# Mutating a minibinder against a YggT family protein

The target is a YggT family protein from Halanaerobiales.

Target sequence: MYALIRLIDLSFTIYTWILIARVISSWVSPPMHNSNVRKIMKFIYEVTEPVLAPIRRMLPTGNIGIDLSPLIAFIAINIIHNSLLRILRRLLLY

Starting binder: ERRRRRRALREFAKEQIIFQKFQKAIMDAMMKLMEKNMKKNAEEAKKKGGEGAEKKEKEQKKMMKSFKKLFDKDVDLQFYQLYEELLQ

Modelled complex:
């Protein structure tokens, strides 16, 4: 019941933070000469790419200009997160 | 027990409002940085004589703004629903 909602919220929150890190890394160019930074960026890439790659394939305008995949993924995750919580909150009231 | 669930839900709603405000701030920052980078890429493409570069930048900007509208609509709905829950 409440524990399930908290678990779902925590899972989406963590993934959202990882997505934010992926988006920021695409803008800032992290110092990859640092061994710890390389490990962190590899983890972020491996966790986020399964979501970003399908989105990138759906975007026909990605050949020139900026990759919109991280933006769309962030928006989609936020919408799904909010929609799921709305449903679960309504179920708890019954 | 029903009162305990309602209190728990109200506290959760407060947390969600804070998180959503933070996400909105991040989204606004992303839009700014992406627009800046699109201007930079369009200027470089224009220097290389790419006539399609302005059209593609305009299409990308339009797409970004459409997604931002979708995000803002969901955020507004979420705030409305969370605020209503706190009033009950």
């Amino acid at each position: 019941m409440y524990a399930l909602i908290r678990l779902i919220d925590l899972s989406f929150t963590i993934y959202t933070w990882i997505l934010i890190a992926r988006v920021i890394s695409s803008w800032v160019s992290p110092p990859m000469h640092n061994s710890n930074v390389r490990k962190i960026m590899k983890f972020i890439y491996e966790v986020t790419e399964p979501v970003l790659a399908p989105i990138r394939r759906m975007l026909p305008t990605g050949n020139i200009g900026i990759d919109l995949s991280p933006l769309i993924a962030f928006i989609a995750i936020n919408i799904i997160h909010n929609s799921l919580l709305r449903i679960l909150r309504r179920l708890l009231l019954y | 027990e029903r009162r305990r669930r309602r209190r728990a839900l109200r506290e959760f709603a407060k947390e969600q409002i804070i998180f959503q405000k933070f996400q909105k701030a991040i989204m606004d920052a992303m839009m700014k940085l992406m627009e800046k980078n699109m201007k930079k890429n369009a200027e470089e493409a224009k220097k290389k004589g790419g006539e399609g570069a302005e059209k593609k930048e305009k299409e990308q900007k339009k797409m970004m703004k459409s997604f931002k509208k979708l995000f803002d609509k969901d955020v507004d709905l979420q705030f409305y629903q969370l605020y209503e829950e706190l009033l009950q």

All structures and outcomes here come from computation, not from measurement.

## Round 1

The binder mutations p.Gln23His, p.Met27Val and p.Leu70Thr leave predicted binding about unchanged, so the starting design remains the template, the base for further mutations. In the first helix, His23 keeps the hydrogen bond to target Asn78, while the shorter Val27 retains target Phe74 but loses Leu71 and Ile75. In the second, Thr70 only grazes target Ile79. New contacts, including binder Met30 with target Pro70, may compensate.

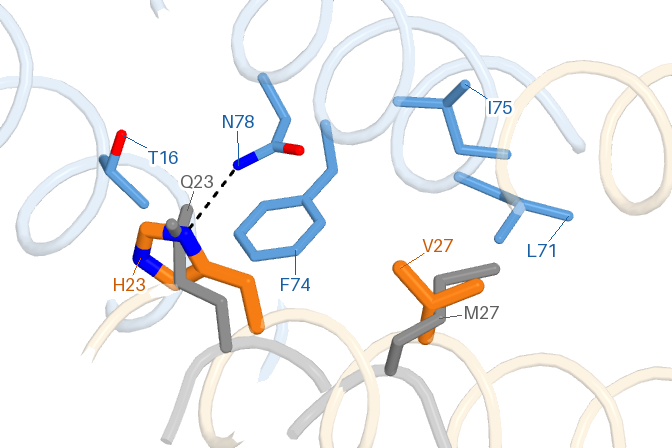
Mutations p.Gln23His and p.Met27Val, with old side chains gray, new ones orange, and target Thr16, Leu71, Phe74, Ile75 and Asn78 blue. Throughout, dashed lines are the polar contacts of just the one model drawn; the text counts only contacts that most of the models share.

## Round 2

With p.Phe67Tyr and p.Leu77Glu, both in the second helix, the design performs about as well in silico, and neither is kept. Tyrosine preserves the aromatic ring against target Ile72 and Ile75. Glu77 lies against target Arg86, as leucine did, but forms no salt bridge despite the opposite charges.

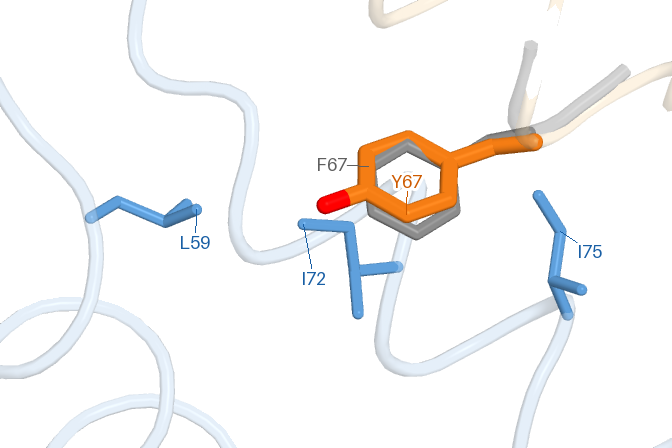
Mutation p.Phe67Tyr beside target Leu59, Ile72 and Ile75.

## Round 3

Combining p.Ala8Met and p.Gln23Asn improves predicted binding, and this design becomes the template. Met8 offers target Tyr2 a larger hydrophobic surface than alanine does. Asn23, a shorter amide, still touches target Phe74 and hydrogen-bonds to Asn78. Both keep their old partners, so the contacts do not reveal which mutation helps.

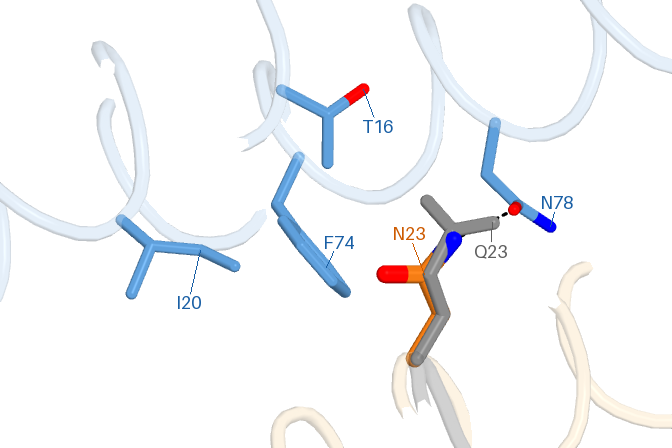
Mutation p.Gln23Asn among target Thr16, Ile20, Phe74 and Asn78.

## Round 4

The pair p.Gln20Leu and p.Asp74Ala underperforms the template in silico and is dropped. Leucine cannot reproduce the hydrogen bonds from Gln20 to target Asn78 and Asn82. Ala74 still touches target Ile79 but gives up aspartate's hydrogen bond to Asn82 and salt bridge with Arg86. Removing polar partners from both helices at once plausibly leaves this patch unsatisfied.

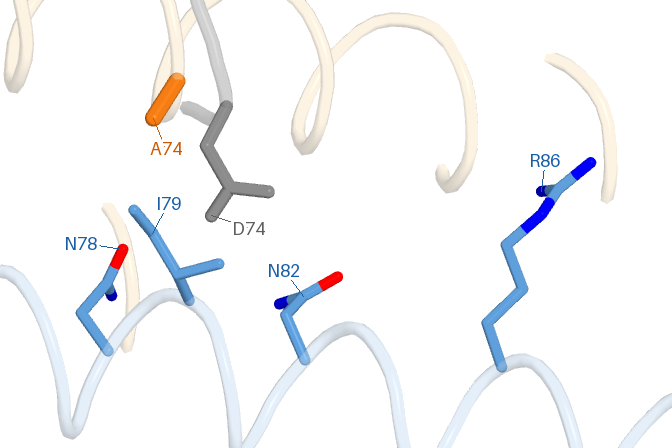
Mutation p.Asp74Ala near target Asn78, Ile79, Asn82 and Arg86.

## Round 5

Introducing p.Asn37Gln and p.Asn41Arg makes no real difference to predicted binding, and the template stands. Gln37, like asparagine, stays at the fringe of the interface. Arg41 keeps contact with target Ile66 and shifts a backbone hydrogen bond from Ile64 to Gly65 in the same target loop, apparently an even trade.

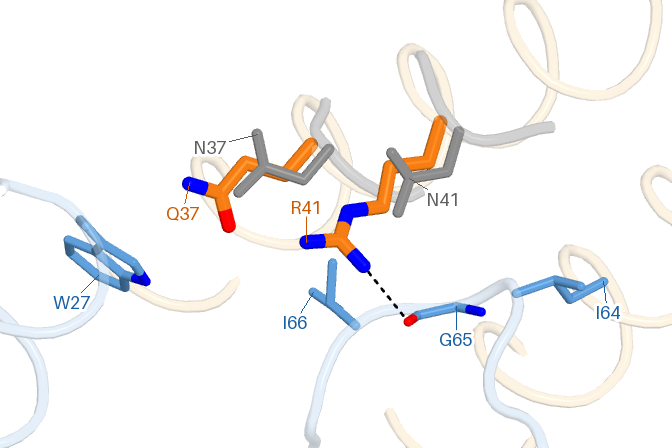
Mutations p.Asn41Arg and p.Asn37Gln with target Trp27, Ile64, Gly65 and Ile66.

## Round 6

A design carrying p.Met30Ile, p.Asn37Tyr and p.Gln78Tyr is predicted to bind more weakly and is set aside. Flexible Met30 spans target Val23, Trp27, Leu71 and Phe74, whereas branched isoleucine reaches only Val23 and Trp27. Tyr78 loses glutamine's hydrogen bonds to target Asn82 and Arg86. Tyr37 gains contact with target Trp27, seemingly too little to offset these losses.

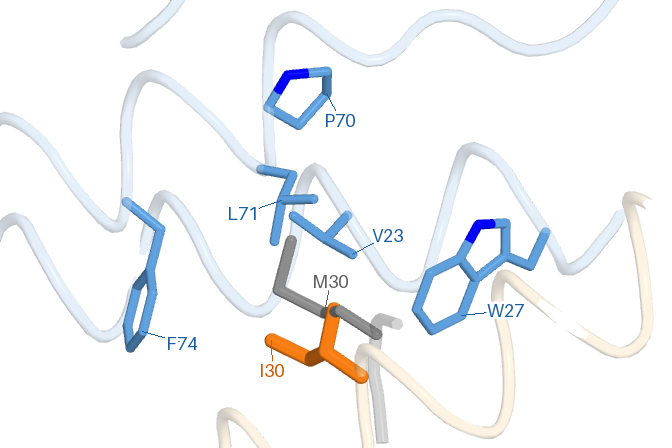
Mutation p.Met30Ile amid target Val23, Trp27, Pro70, Leu71 and Phe74.

## Round 7

After p.Ile26Trp, p.Met34His and p.Asn41Phe, predicted binding is essentially unchanged, so the template stays. The large Trp26 ring adds target Val23 and Ile24 to isoleucine's partners, Ile20 and Phe74. However, His34 exchanges target Leu71 for Trp27, and Phe41 cannot hydrogen-bond to the target loop. Gains and losses may cancel.

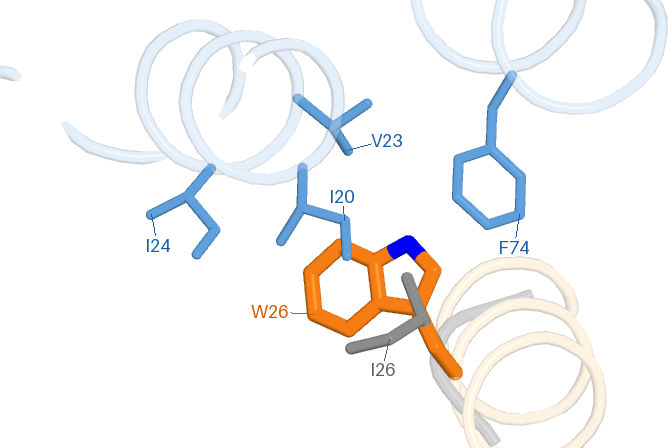
Mutation p.Ile26Trp with target Ile20, Val23, Ile24 and Phe74.

## Round 8

Together, p.Phe12Tyr, p.Phe22Leu and p.Lys56Asn reduce predicted binding, and none is retained. Phe12 sits among target Ile5, Arg6, Asp9 and Leu85, but Tyr12 touches only Arg6, perhaps because its hydroxyl fits poorly there. Leu22 and Asn56 keep their respective target partners, Trp17 and Ile64. Position 12 is thus a suspect, though not tested alone.

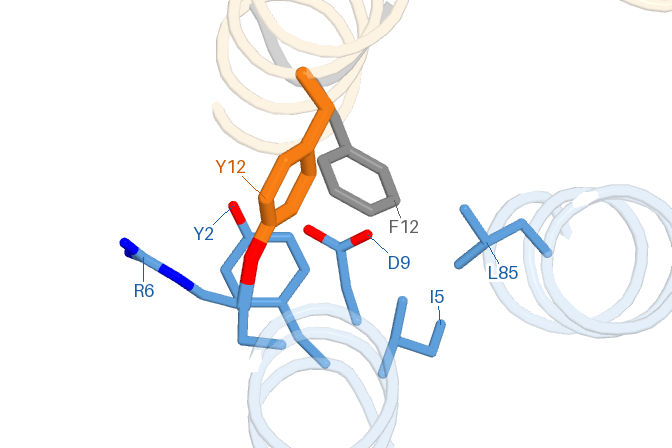
Mutation p.Phe12Tyr near target Tyr2, Ile5, Arg6, Asp9 and Leu85.

## Round 9

The second-helix mutations p.Gln60Met, p.Phe67Asp and p.Leu70His underperform in silico and are discarded. Met60 touches target Ile66 and Leu68 but loses glutamine's hydrogen bond to the Ile66 backbone. Asp67 nearly loses contact with target Ile72 and Ile75, a nonpolar surface that tolerated tyrosine but probably disfavors a small, charged group. His70, like leucine in this template, hardly reaches target Ile79.

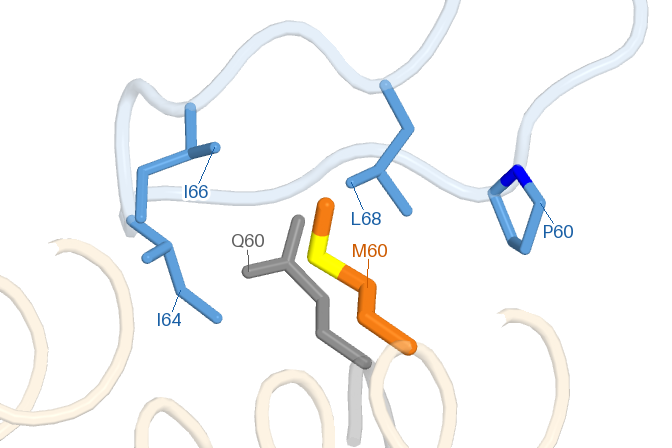
Mutation p.Gln60Met beside target Pro60, Ile64, Ile66 and Leu68.

## Round 10

Predicted binding is reduced by p.Phe19Glu, p.Leu33Gly and p.Phe71His, leaving the template in place. Phe19 covers target Thr13, Thr16 and His81; glutamate abandons them and brings a negative charge close to target Asp9. Gly33 has no side chain to offer target Trp27. The smaller, more polar His71 keeps target Ile75 but loses Phe74 and Asn78. Any of these could contribute.

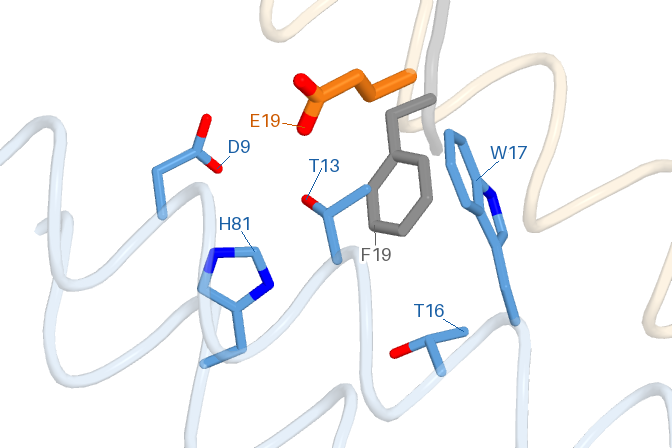
Mutation p.Phe19Glu with target Asp9, Thr13, Thr16, Trp17 and His81.

## Round 11

With p.Phe12Val, p.Phe19Leu and p.Ala53Pro, the binder is predicted to bind more weakly, and the template is retained. Val12 and Leu19 only skim the target surfaces that the phenylalanines covered, suggesting that hydrophobicity without the ring's size is insufficient. Pro53 gains contact with target Ile64, although proline can strain a helix. Binder Glu15 also loses its salt bridge with target Arg6.

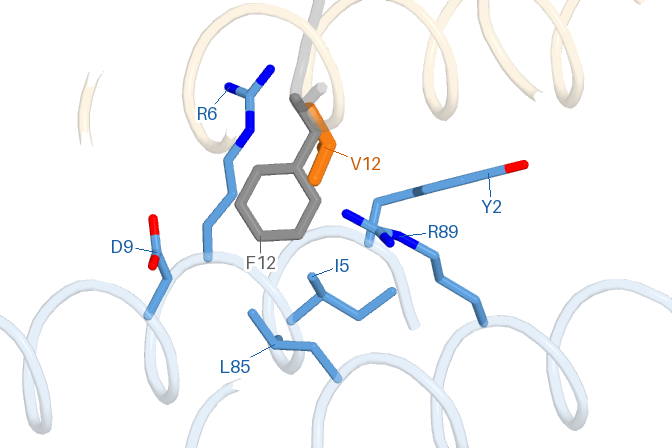
Mutation p.Phe12Val near target Tyr2, Ile5, Arg6, Asp9, Leu85 and Arg89.

## Round 12

The set p.Leu33Phe, p.Asn37Gln and p.Glu57Leu outperforms the template in silico and replaces it. Phe33 presents a broader, aromatic face to target Trp27, which may suit the indole better than leucine does. Gln37 now rests against target Ile66, though it brought no gain alongside Arg41 in round 5. Leu57 removes a charge near target Ile64 while making little contact. Their contributions cannot be separated.

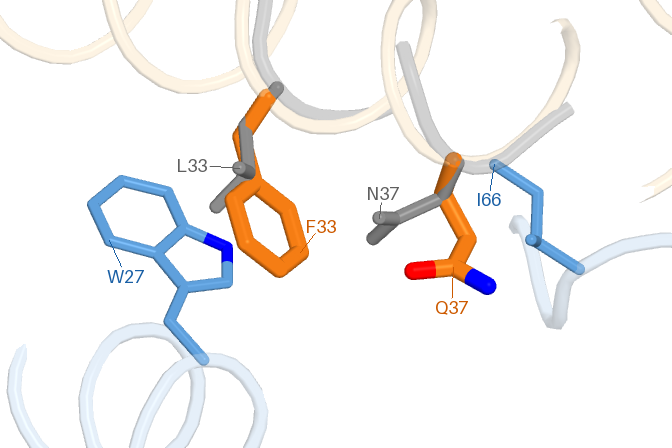
Mutations p.Leu33Phe and p.Asn37Gln with target Trp27 and Ile66.

## Round 13

Adding p.Met34Tyr, p.Asn41Arg and p.Asp74Asn gives a design predicted to bind more tightly, which becomes the template. Tyr34 adds target Leu68 to methionine's partners, Ile66 and Leu71. Arg41 hydrogen-bonds to the backbone of target Ile64 and Gly65, which asparagine had only brushed in the previous template. Better engagement of this loop may explain the gain.

Asn74 keeps target Ile79 but loses the bonds to Asn82 and Arg86. Those bonds are therefore dispensable here, hinting that losing Gln20 mattered more in round 4.

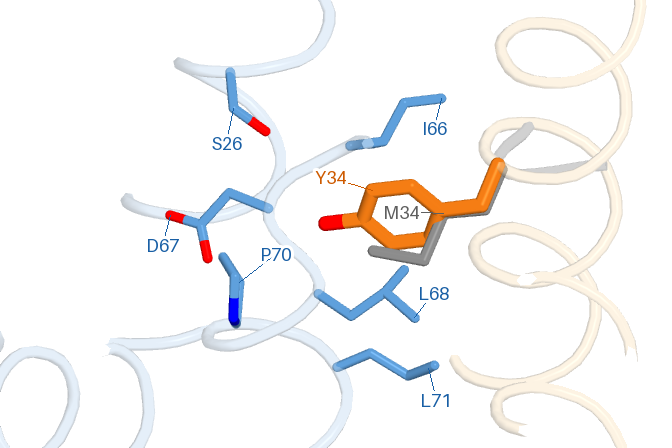
Mutation p.Met34Tyr among target Ser26, Ile66, Asp67, Leu68, Pro70 and Leu71.

## Round 14

The combination p.Leu9Val, p.Phe19Glu and p.Met64Leu underperforms in silico and is not carried forward. Val9 keeps target Arg89 and Leu93 and adds Leu92, while Leu64 keeps target Leu71 but loses Leu68. Glu19 hydrogen-bonds to target Thr13, yet again approaches Asp9. Charge repulsion and the missing ring probably outweigh that bond.

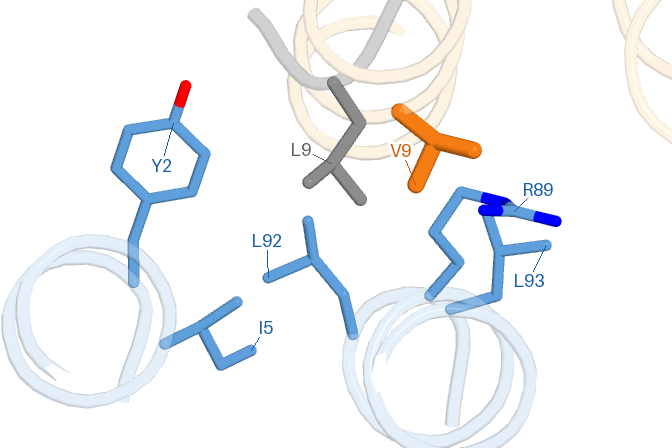
Mutation p.Leu9Val with target Tyr2, Ile5, Arg89, Leu92 and Leu93.

## Round 15

Making p.Arg41His and p.Leu77His reduces predicted binding, so the template is unchanged. The shorter His41 touches target Ile66 but loses arginine's hydrogen bonds to the loop backbone. His77 largely withdraws from target Arg86, which both leucine and glutamate contacted. Either loss could matter, and round 7 shows that a design can hold level without a hydrogen bond from position 41.

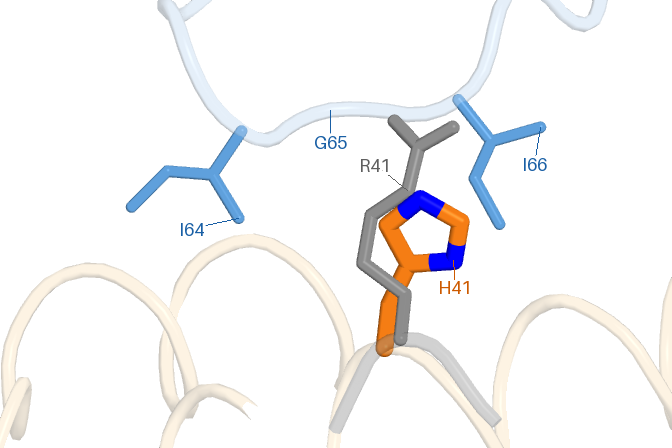
Mutation p.Arg41His beside target Ile64, Gly65 and Ile66.

## Round 16

A binder with p.Phe19Glu, p.Gln20Asn and p.Met27Phe is predicted to bind more weakly and is not adopted. Glu19 once more sits near the like charge of target Asp9. Asn20 loses the hydrogen bonds to target Asn78 and Asn82, presumably being too short. Phe27 preserves methionine's contacts with target Leu71, Phe74 and Ile75, making it a less likely cause.

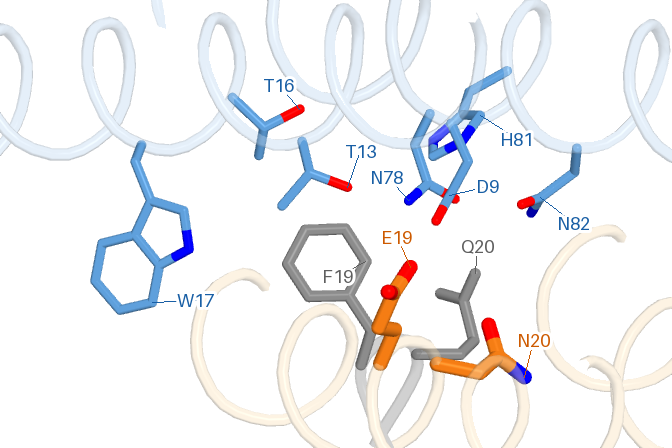
Mutations p.Phe19Glu and p.Gln20Asn with target Asp9, Thr13, Thr16, Trp17, Asn78, His81 and Asn82.

## The final design

The best design is the round 13 template, carrying p.Ala8Met, p.Gln23Asn, p.Leu33Phe, p.Met34Tyr, p.Asn37Gln, p.Asn41Arg, p.Glu57Leu and p.Asp74Asn. It outperforms the starting binder in silico by a wide margin, and its interface is predicted with confidence.

Final binder: ERRRRRRMLREFAKEQIIFQKFNKAIMDAMMKFYEKQMKKRAEEAKKKGGEGAEKKLKEQKKMMKSFKKLFDKNVDLQFYQLYEELLQ

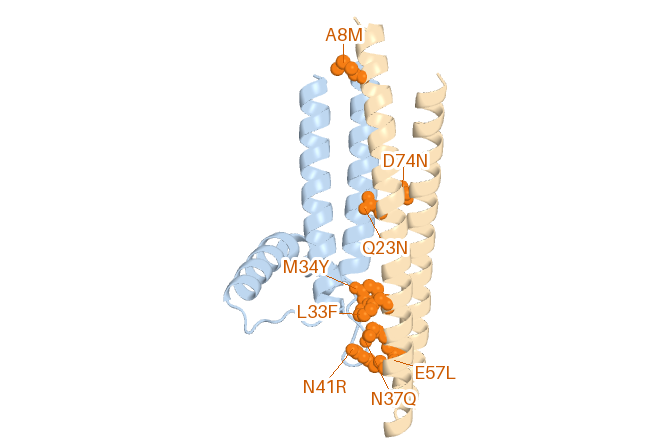
The final complex, with the target pale blue, the binder pale orange, and side chains that differ from the start as orange spheres.

## What this target wants

Because mutations were tested in groups, preferences at single positions are inferences. The predictions favor large nonpolar side chains against the target's helices: binder Phe12 at target Ile5 and Leu85, Phe19 at Thr13, Thr16 and His81, and Phe71 at Phe74 and Ile75. They also favor binder Met30 spanning target Val23, Trp27, Leu71 and Phe74, and aromatic rings at binder positions 33, 34 and 67, facing target Trp27, Leu68 and Ile72 respectively.

The favored polar side chains are long enough to reach their partners. Binder Gln20 and Gln78 serve the target's Asn78, Asn82 and Arg86 patch, while binder Arg41 and Gln60 bond to the target backbone from Ile64 to Ile66. The salt bridge from binder position 74 appears optional.

The predictions argue against a negative charge near target Asp9 or Ile72, smaller residues at binder positions 12 and 19, tyrosine at 12, and replacing glutamines whose hydrogen bonds are already satisfied.